Antibody Fv substitutions against a bacterial UPF0033 domain-containing protein

Target, a bacterial UPF0033 domain-containing protein: MSDITPDLELDLRGLLCPMPMVKVSQNISSVPVGGVIRAIATDAGAMADIPAWAKSTGNELLQAEQVDSEYVFLVKRVK

Starting Fv, numbered sequentially along each chain: VH: DVQLQESGPSLVKPSQTLSLTCSVTGDSSSSNFWSWIRKFPGNRLEYMGFVLASGTKHYNPSLKSRISITRDTSKNQYYLDLNSVTTEDTATYYCANDDDDYWGQGTLVTVSA VL: DIVLTQSPATLSVTPGNSVSLSCRASQSVRDFLHWYQQKSHESPRLLIKYASQRVSGIPSRFSGSGSGTDFTLSINSVETEDFGMYFCQQTLELPFTFGGGTKLEIK

Predicted structure:
Amino acid sequence: MSDITPDLELDLRGLLCPMPMVKVSQNISSVPVGGVIRAIATDAGAMADIPAWAKSTGNELLQAEQVDSEYVFLVKRVK
Amino acid sequence: DVQLQESGPSLVKPSQTLSLTCSVTGDSSSSNFWSWIRKFPGNRLEYMGFVLASGTKHYNPSLKSRISITRDTSKNQYYLDLNSVTTEDTATYYCANDDDDYWGQGTLVTVSA
Amino acid sequence: DIVLTQSPATLSVTPGNSVSLSCRASQSVRDFLHWYQQKSHESPRLLIKYASQRVSGIPSRFSGSGSGTDFTLSINSVETEDFGMYFCQQTLELPFTFGGGTKLEIK
């Protein structure tokens, strides 16, 4: 797996759809262009919402992975 | 910098549909969480709903079937439609983005016979 | 819906003094509580996000504290430009809701 150091970590556990994606969207401008957010969620809807958000907004999804009951995302701010 | 500007009628008759446009200009940082908020006389704020870049939408249940928020990505515009208005819908309407640093200046809509 | 109760409704202060504004939630909102300022004839301005995180460009005299149900916005050494309305907002549960506001006015 990639050994990427995030610029911002978001603990989104316990948040329900669509809130994990909303929080990622609200924080993406807080990292520099090329910067990375790591987000951890427990709602399965995040596995649909966050990738779709990244694609439609032109940000890069570096990783979306399920580990047990948690979903871990690495998102890179593109521009 | 992002700039938001509401446009639409300032006076609407009861039972009509209130339609507003939010035009977005300037350098967006890829944030596409766009919302409508209104402020009633007496300084009460109500979050009306939002649309996300993915197309996901949420409407305040208090507005249910009366509200529609839509997006035209090719024009960088967002729209609010509120059906069957009454005088209780008189308010200043704001559009805002998810950075919360960017609000439109607001547009007063009066609902009056 | 989560109800946010702000107190006091009006707070009169002499410039230079410090004040605290209260926001109480009807159920836990964790740290998903934000503070806005709205001056006359202006749009709301975000001051504090997630209970305690001051937004870039906001003067250091503004600070936020609290979690769960009890939150405080503190303004050290109030300046004349600080007078206006202050609102709290929760974003833990939809629909997002605002408090009723506190008017900060000159004594």
């Amino acid at each position: 797996m990639s050994d990427i150091t995030p610029d911002l970590e978001l603990d989104l556990r316990g948040l329900l759809c669509p809130m994990p994606m909303v929080k990622v969207s609200q924080n993406i401008s807080s990292v520099p262009v090329g910067g990375v957010i790591r987000a951890i969620a427990t709602d399965a809807g995040a596995m649909a919402d966050i990738p779709a958000w990244a694609k439609s907004t032109g940000n890069e999804l570096l990783q979306a992975e399920q580990v047990d009951s948690e979903y871990v995302f690495l998102v890179k701010r593109v521009k | 910098d992002v700039q938001l500007q509401e446009s639409g009628p300032s006076l609407v008759k009861p039972s009509q549909t209130l339609s507003l446009t939010c035009s977005v200009t300037g350098d967006s940082s890829s944030s596409n969480f766009w919302s409508w908020i209104r402020k009633f006389p007496g300084n009460r704020l109500e979050y009306m709903g939002f649309v996300l870049a993915s197309g996901t939408k949420h409407y305040n249940p208090s507005l249910k079937s009366r509200i529609s928020i839509t997006r035209d990505t090719s024009k960088n515009q967002y729209y609010l439609d509120l059906n069957s208005v009454t005088t209780e819908d008189t308010a200043t309407y704001y559009c805002a983005n998810d950075d919360d640093d960017y609000w439109g200046q607001g547009t007063l809509v009066t609902v009056s016979a | 819906d989560i109800v946010l109760t702000q107190s006091p409704a009006t707070l009169s202060v002499t410039p230079g003094n410090s004040v605290s504004l209260s926001c109480r939630a009807s159920q836990s909102v964790r740290d998903f509580l934000h503070w806005y300022q709205q001056k006359s004839h202006e749009s709301p301005r975000l001051l504090i996000k997630y209970a305690s995180q001051r937004v870039s460009g906001i003067p250091s005299r503004f600070s936020g504290s609290g979690s769960g149900t009890d939150f405080t916005l503190s303004i050290n050494s109030v300046e004349t430009e600080d007078f206006g309305m202050y609102f709290c907002q929760q974003t833990l549960e939809l629909p997002f809701t605002f408090g009723g506001g506190t008017k900060l006015e000159i004594k």

All structures and binding effects here are a model's predictions, presumably reasonable but never measured.

The first trial was light-chain Phe32→Tyr, in CDR-L1, where the ring lay against target Leu15 and Lys23. It is best thought of as neutral for predicted binding, and the starting design remained the incumbent, or best so far. Tyrosine kept target Leu15 and exchanged Lys23 for Met19, apparently an even trade.

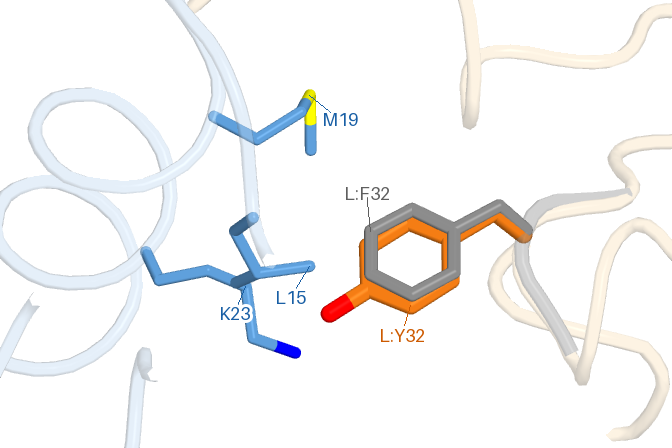
Light-chain Phe32→Tyr near target Leu15, Met19 and Lys23, with the old binder laid onto the new pose, the old side chain gray, the new orange and the target blue. The close-ups each come from a single predicted structure, whose polar contacts are dashed; the text counts only contacts that most of the models share.

Trial 2 combined heavy-chain Ser28→Val/Ser30→Arg/Leu52→Tyr. In CDR-H1, Ser28 had no stable contact and Ser30 grazed target Trp53, Thr57 and Lys79, while Leu52 in CDR-H2 rested on target Met21. The variant's predicted affinity decreased. It could not be placed reliably on the target, so no contacts explained the loss.

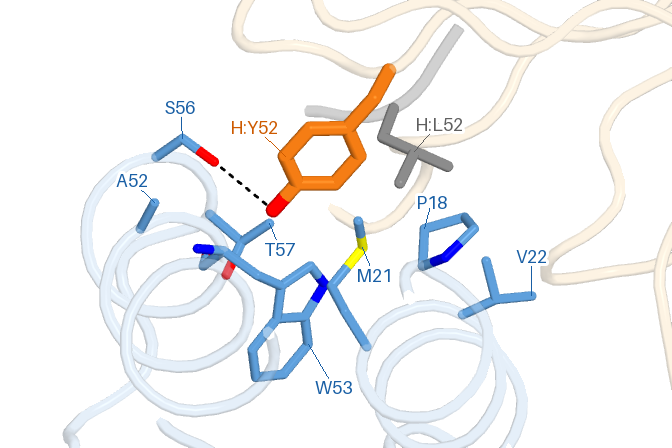
Heavy-chain Leu52→Tyr with target Met21, Val22 and Trp53.

Trial 3, light-chain Tyr50→His, replaced a CDR-L2 residue that leaned on target Lys23 and hydrogen-bonded to Gln26. The modelled interaction lost strength against the incumbent. Histidine held neither contact, and light-chain Phe32 left target Leu15. A new contact between heavy-chain Asn32 and target Ile28 was probably too little to compensate.

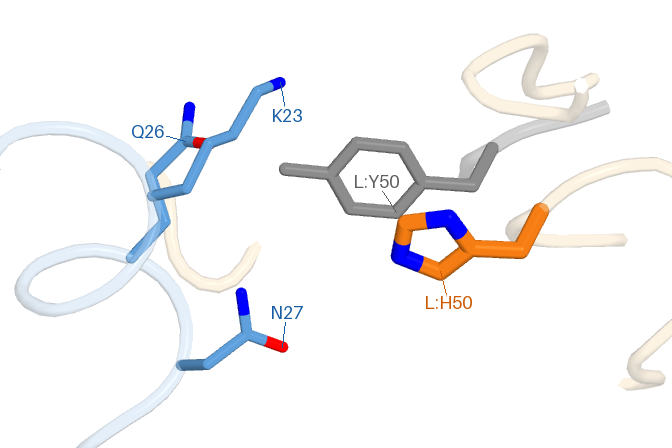
Light-chain Tyr50→His with target Lys23, Gln26 and Asn27.

Trial 4 joined heavy-chain Ser31→Arg to light-chain Arg30→Ile/Leu94→Ala. Of the old residues, only Arg30 in CDR-L1 had a steady contact, a hydrogen bond to the backbone of target Arg13. The model suggested that affinity stayed about where it was. None of the new residues engaged the target, and the pose shifted, so that bond seemed dispensable here.

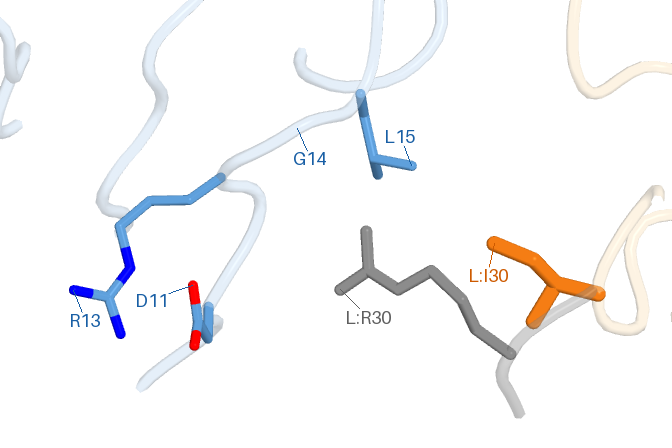
Light-chain Arg30→Ile with target Asp11, Arg13 and Leu15.

Trial 5 made heavy-chain Leu52→Phe/Thr56→Ala/Asp98→Glu. Leu52 had touched target Met21, Thr56 in CDR-H2 had no steady partner, and Asp98 in CDR-H3 had brushed target Gln26. The set was expected to leave binding about as it was. Phe52 spread across target Met21, Val22, Ser25 and Trp53, while Ala56 skimmed target Met21 and Glu98 target Gln26. The contacts did not explain why broader packing brought no gain.

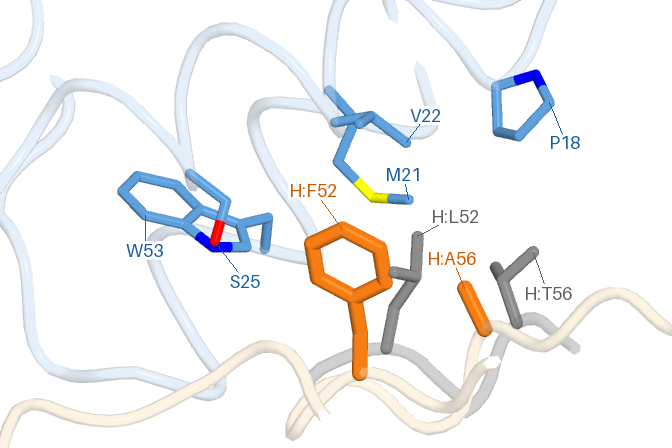
Heavy-chain Leu52→Phe/Thr56→Ala with target Met21, Val22, Ser25 and Trp53.

Trial 6 paired heavy-chain Phe33→Val/Phe50→Leu with light-chain Tyr50→Phe. Phe33 in CDR-H1 had covered target Val22 and Gln26, Phe50 in CDR-H2 target Pro18, and the tyrosine target Lys23 and Gln26. The predicted effect on binding was neutral. The smaller heavy-chain residues largely lost contact, and light-chain Phe50 met target Asn27. In a shifted pose, new hydrogen bonds from heavy-chain Ser29 to target Lys79 and heavy-chain Asn32 to target Ser25 may have offset the losses.

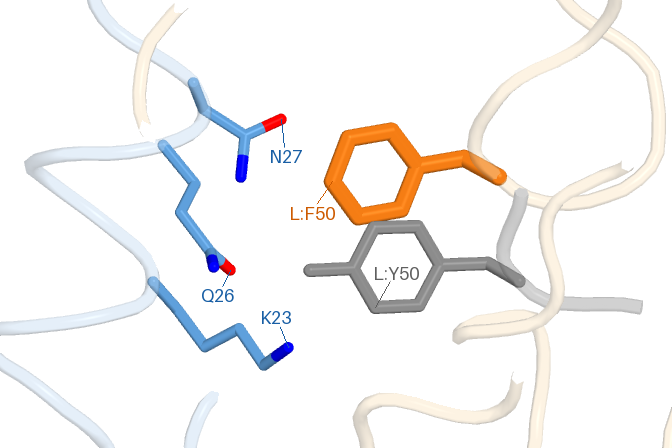
Light-chain Tyr50→Phe with target Lys23, Gln26 and Asn27.

Trial 7 combined heavy-chain Leu52→Phe/Ser54→Leu with light-chain Tyr50→Gln. Leu52 had met target Met21, Ser54 had grazed target Ala52 and Ser56, and Tyr50 had held target Lys23 and Gln26. The set can be considered neutral for predicted binding, so the starting design stayed. Phe52 reached target Met21, Ser25 and Trp53, Leu54 reached target Ala52, Trp53 and Ser56, and heavy-chain Asp99 hydrogen-bonded to target Ser25. These gains plausibly balanced the disengagement of Gln50.

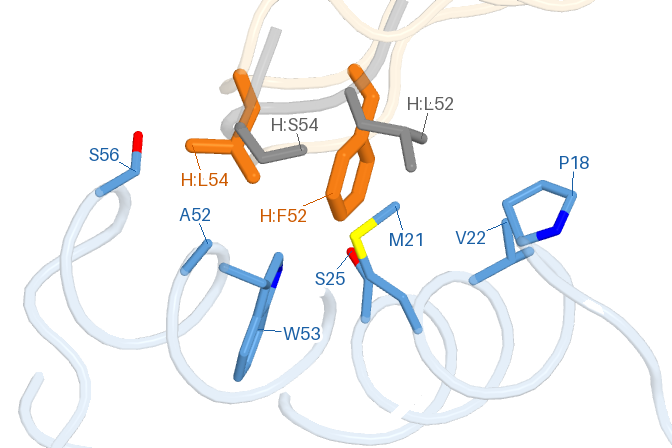
Heavy-chain Leu52→Phe/Ser54→Leu with target Met21, Ala52, Trp53 and Ser56.

Trial 8 made heavy-chain Asn32→Asp/Phe33→Met/Asp98→Glu. Asn32 in CDR-H1 had rested on target Thr57 and Phe33 on target Val22 and Gln26, with Asp98 just reaching that glutamine. Predicted affinity increased greatly, and the variant became the incumbent. The pose shifted, with Asp32 hydrogen-bonding to target Ser25 and Trp53 and lying against the latter. Met33 retained target Gln26, which heavy-chain Asp99 now touched and hydrogen-bonded, while Glu98 had no steady partner. A carboxylate suits hydroxyl and indole donors, which may have favored this pose, but no substitution could be credited alone.

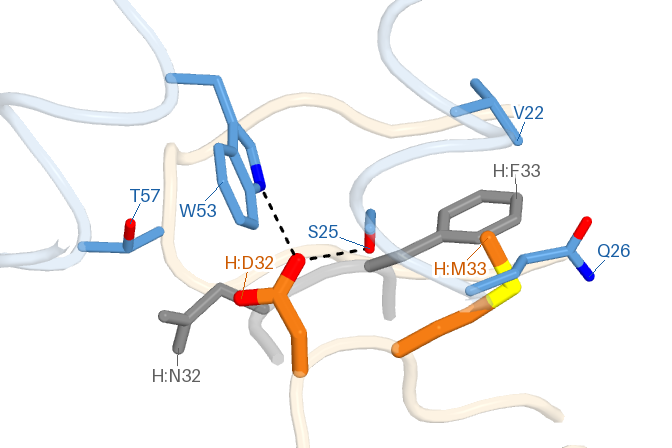
Heavy-chain Asn32→Asp/Phe33→Met with target Val22, Ser25, Gln26, Trp53 and Thr57.

Trial 9 repeated light-chain Phe32→Tyr on the new incumbent, where the ring still touched target Leu15 and Lys23. The modelled interaction lost strength. Tyrosine kept both contacts and hydrogen-bonded to the backbone of target Asp11, but light-chain Arg30 lost its salt bridge to that aspartate. The hydroxyl tolerated earlier probably now displaced a more useful interaction.

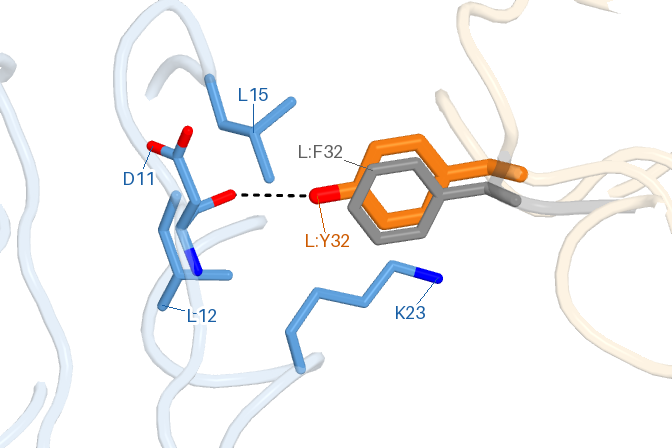
Light-chain Phe32→Tyr with target Asp11, Leu15 and Lys23.

Trial 10 tried light-chain Phe32→Trp against the same target Leu15 and Lys23. The model suggested lower affinity than before. Tryptophan added target Leu12, but the light-chain Arg30 salt bridge broke again and light-chain Leu92 left target Leu15. The larger ring seemed to crowd its neighbors.

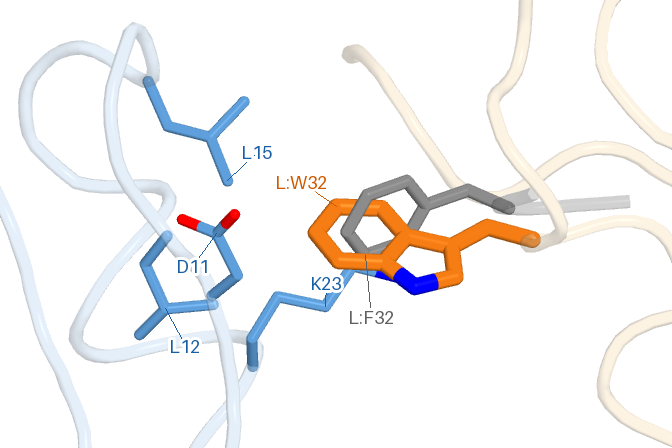
Light-chain Phe32→Trp with target Asp11, Leu12, Leu15 and Lys23.

Trial 11, light-chain Phe32→Leu, put an aliphatic side chain at that site. It was expected to weaken binding greatly. Leucine only grazed target Lys23, and heavy-chain Asp99 lost its hydrogen bond to target Gln26. Hydrophobicity without the ring's reach was apparently insufficient.

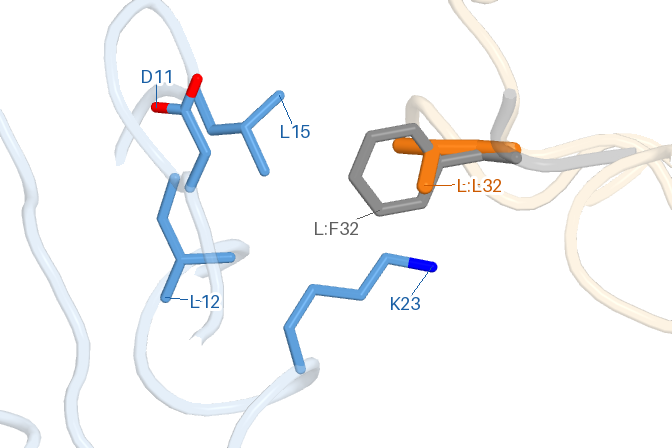
Light-chain Phe32→Leu with target Leu15 and Lys23.

Trial 12, heavy-chain Asp100→Pro, replaced a CDR-H3 residue hydrogen-bonded to target Ser29. The predicted effect on binding was strongly unfavorable. Proline made no stable contact, and both heavy-chain Asp99 and light-chain Phe96 released target Gln26. Besides removing an acceptor, it may have distorted the loop.

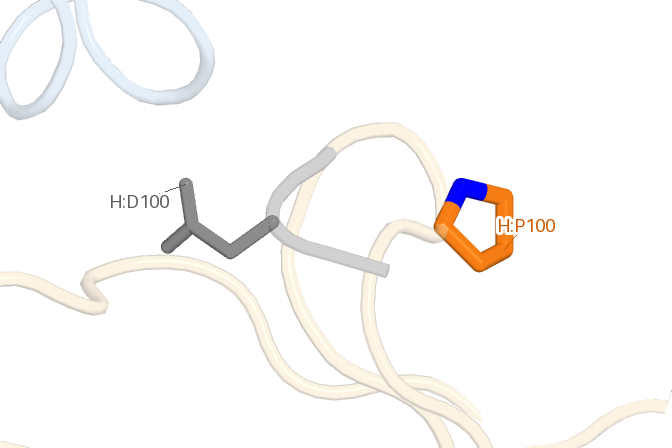
Heavy-chain Asp100→Pro, with the old binder laid onto the new pose and no target residue near enough to draw.

Trial 13 made light-chain Phe32→Gln, changing the ring beside target Leu15 and Lys23 to an amide. It amounted to a large downgrade in predicted binding. Glutamine hydrogen-bonded to target Lys23, but the packing disappeared, as did the bond from heavy-chain Asp99 to target Gln26. Together with the leucine result, this suggested that the ring helped seat both chains.

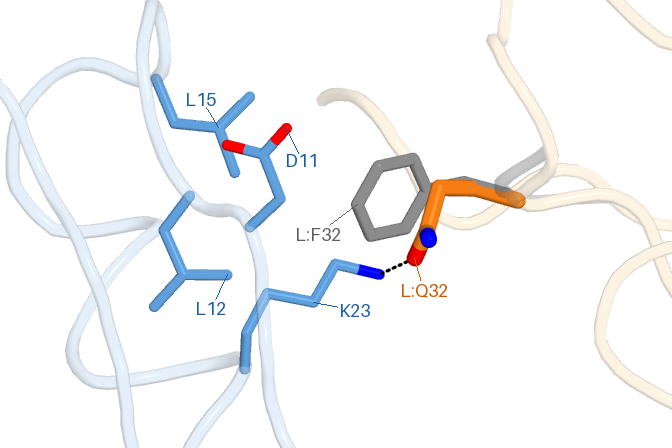
Light-chain Phe32→Gln with target Leu15 and Lys23.

Trial 14, heavy-chain Asp99→Glu, lengthened the CDR-H3 side chain that touched and hydrogen-bonded to target Gln26. Predicted affinity decreased. Glutamate stayed against the glutamine without the bond, probably because the extra methylene misplaced its carboxylate.

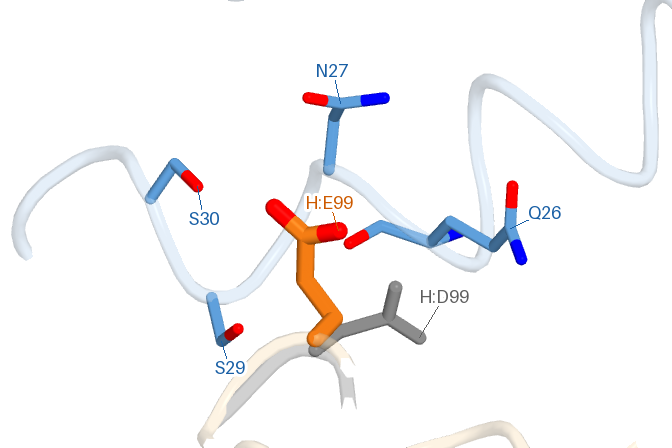
Heavy-chain Asp99→Glu with target Gln26, Asn27, Ser29 and Ser30.

Trial 15 made heavy-chain Thr56→Leu, at a position that now rested on target Met21. The modelled interaction kept roughly the strength of the incumbent, which stayed. Leucine added target Pro18, but heavy-chain Phe50 lost target Val22, perhaps cancelling the gain.

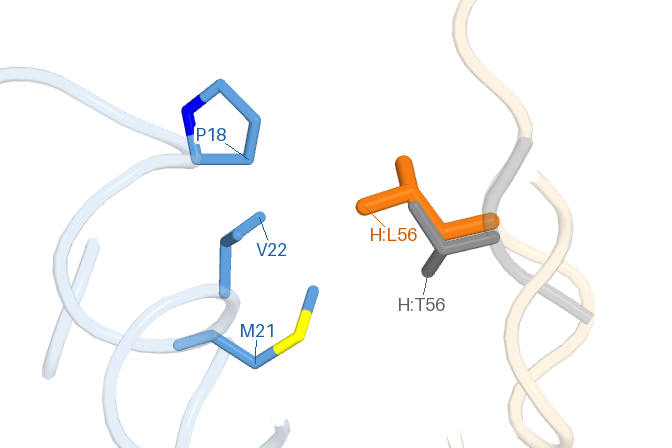
Heavy-chain Thr56→Leu with target Pro18, Met21 and Val22.

Trial 16 tried heavy-chain Thr56→Phe at the same contact with target Met21. The model suggested higher affinity than before, and the variant became the incumbent. Like leucine, phenylalanine covered target Pro18 and Met21, but heavy-chain Phe50 kept its contact. The flat ring probably fitted this nonpolar patch with less disturbance.

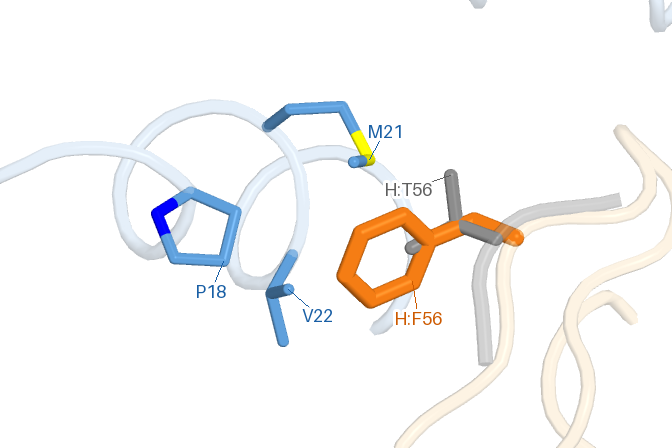
Heavy-chain Thr56→Phe with target Pro18, Met21 and Val22.

Trial 17, heavy-chain Asp99→Asn, put an amide in place of the carboxylate bonded to target Gln26. It was expected to weaken binding. Asparagine left the glutamine and hydrogen-bonded to the backbone of target Ser25. Taken with the glutamate result, this implied that both aspartate's length and its carboxylate mattered.

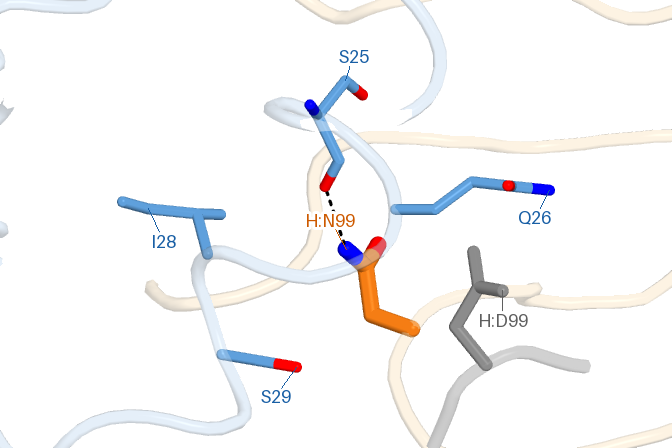
Heavy-chain Asp99→Asn with target Ser25 and Gln26.

Trial 18 combined heavy-chain Leu52→Tyr with light-chain Phe32→Tyr/Tyr50→Lys. Leu52 had touched target Met21 and Ser25, Phe32 had lain on target Lys23, and Tyr50 had hydrogen-bonded to target Asn27. The predicted effect on binding was strongly unfavorable. Tyr52 traded target Met21 for Trp53, Tyr32 kept its contact, and Lys50 found no partner. Heavy-chain Asp32 lost target Trp53, and heavy-chain Phe50 lost target Val22. Tyr52 may have intruded on the aspartate's site, though the blame could not be apportioned.

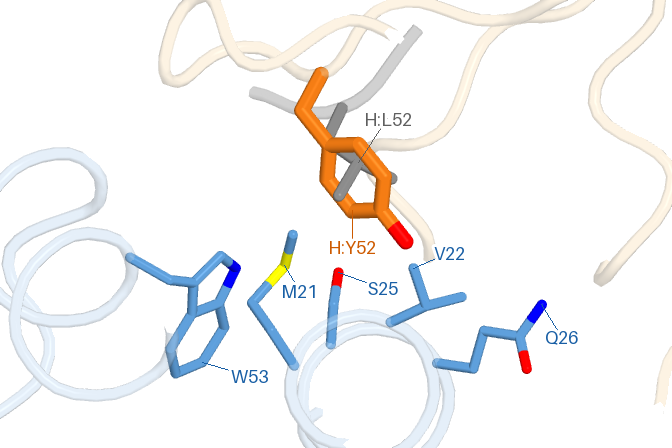
Heavy-chain Leu52→Tyr with target Met21, Ser25 and Trp53.

The best design overall carried heavy-chain Asn32→Asp/Phe33→Met/Thr56→Phe/Asp98→Glu and an unchanged light chain. It was predicted to bind far better than the start, with a confidently modelled interface.

Final Fv: VH: DVQLQESGPSLVKPSQTLSLTCSVTGDSSSSDMWSWIRKFPGNRLEYMGFVLASGFKHYNPSLKSRISITRDTSKNQYYLDLNSVTTEDTATYYCANEDDDYWGQGTLVTVSA VL: DIVLTQSPATLSVTPGNSVSLSCRASQSVRDFLHWYQQKSHESPRLLIKYASQRVSGIPSRFSGSGSGTDFTLSINSVETEDFGMYFCQQTLELPFTFGGGTKLEIK

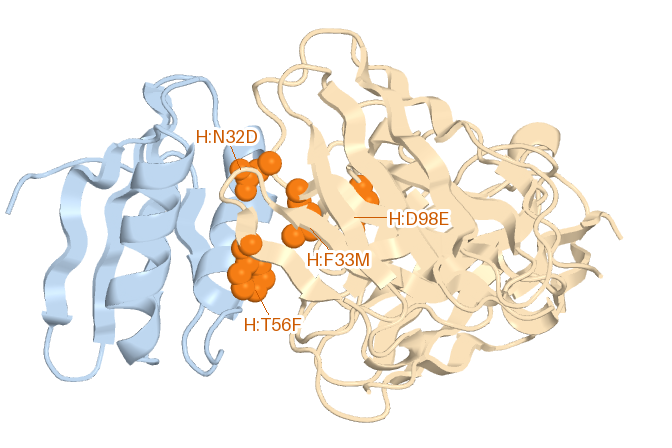
The whole final complex, with the target pale blue, the binder pale orange and the side chains that differ from the start as orange spheres.

Against this target, the predictions favor short carboxylates facing polar groups on the helices: heavy-chain Asp32 at target Ser25 and Trp53, heavy-chain Asp99 at target Gln26, and heavy-chain Asp100 at target Ser29. Heavy-chain Met33 also rests on target Gln26, though neither it nor Asp32 was tested alone. Over target Pro18, Met19, Met21 and Val22 they favor nonpolar cover, from a ring at heavy-chain 56 alongside heavy-chain Phe50 and Leu52 and light-chain Leu94 and Phe96. They also favor keeping light-chain Phe32 on target Lys23, with light-chain Arg30, Tyr50 and Thr91 bonding to target Asp11, Asn27 and Lys23 respectively, and light-chain Leu92 on target Leu15.

In this pose, the predictions argue against enlarging the light-chain Phe32 ring, adding a hydroxyl to it or removing it, against lengthening or neutralizing heavy-chain Asp99, and against proline at heavy-chain 100. Histidine at light-chain 50 was disfavored in the starting design, and tyrosine at heavy-chain 52 is suspect, though it was seen only in combinations. Added contacts tended to bring no predicted benefit when they cost neighboring residues theirs.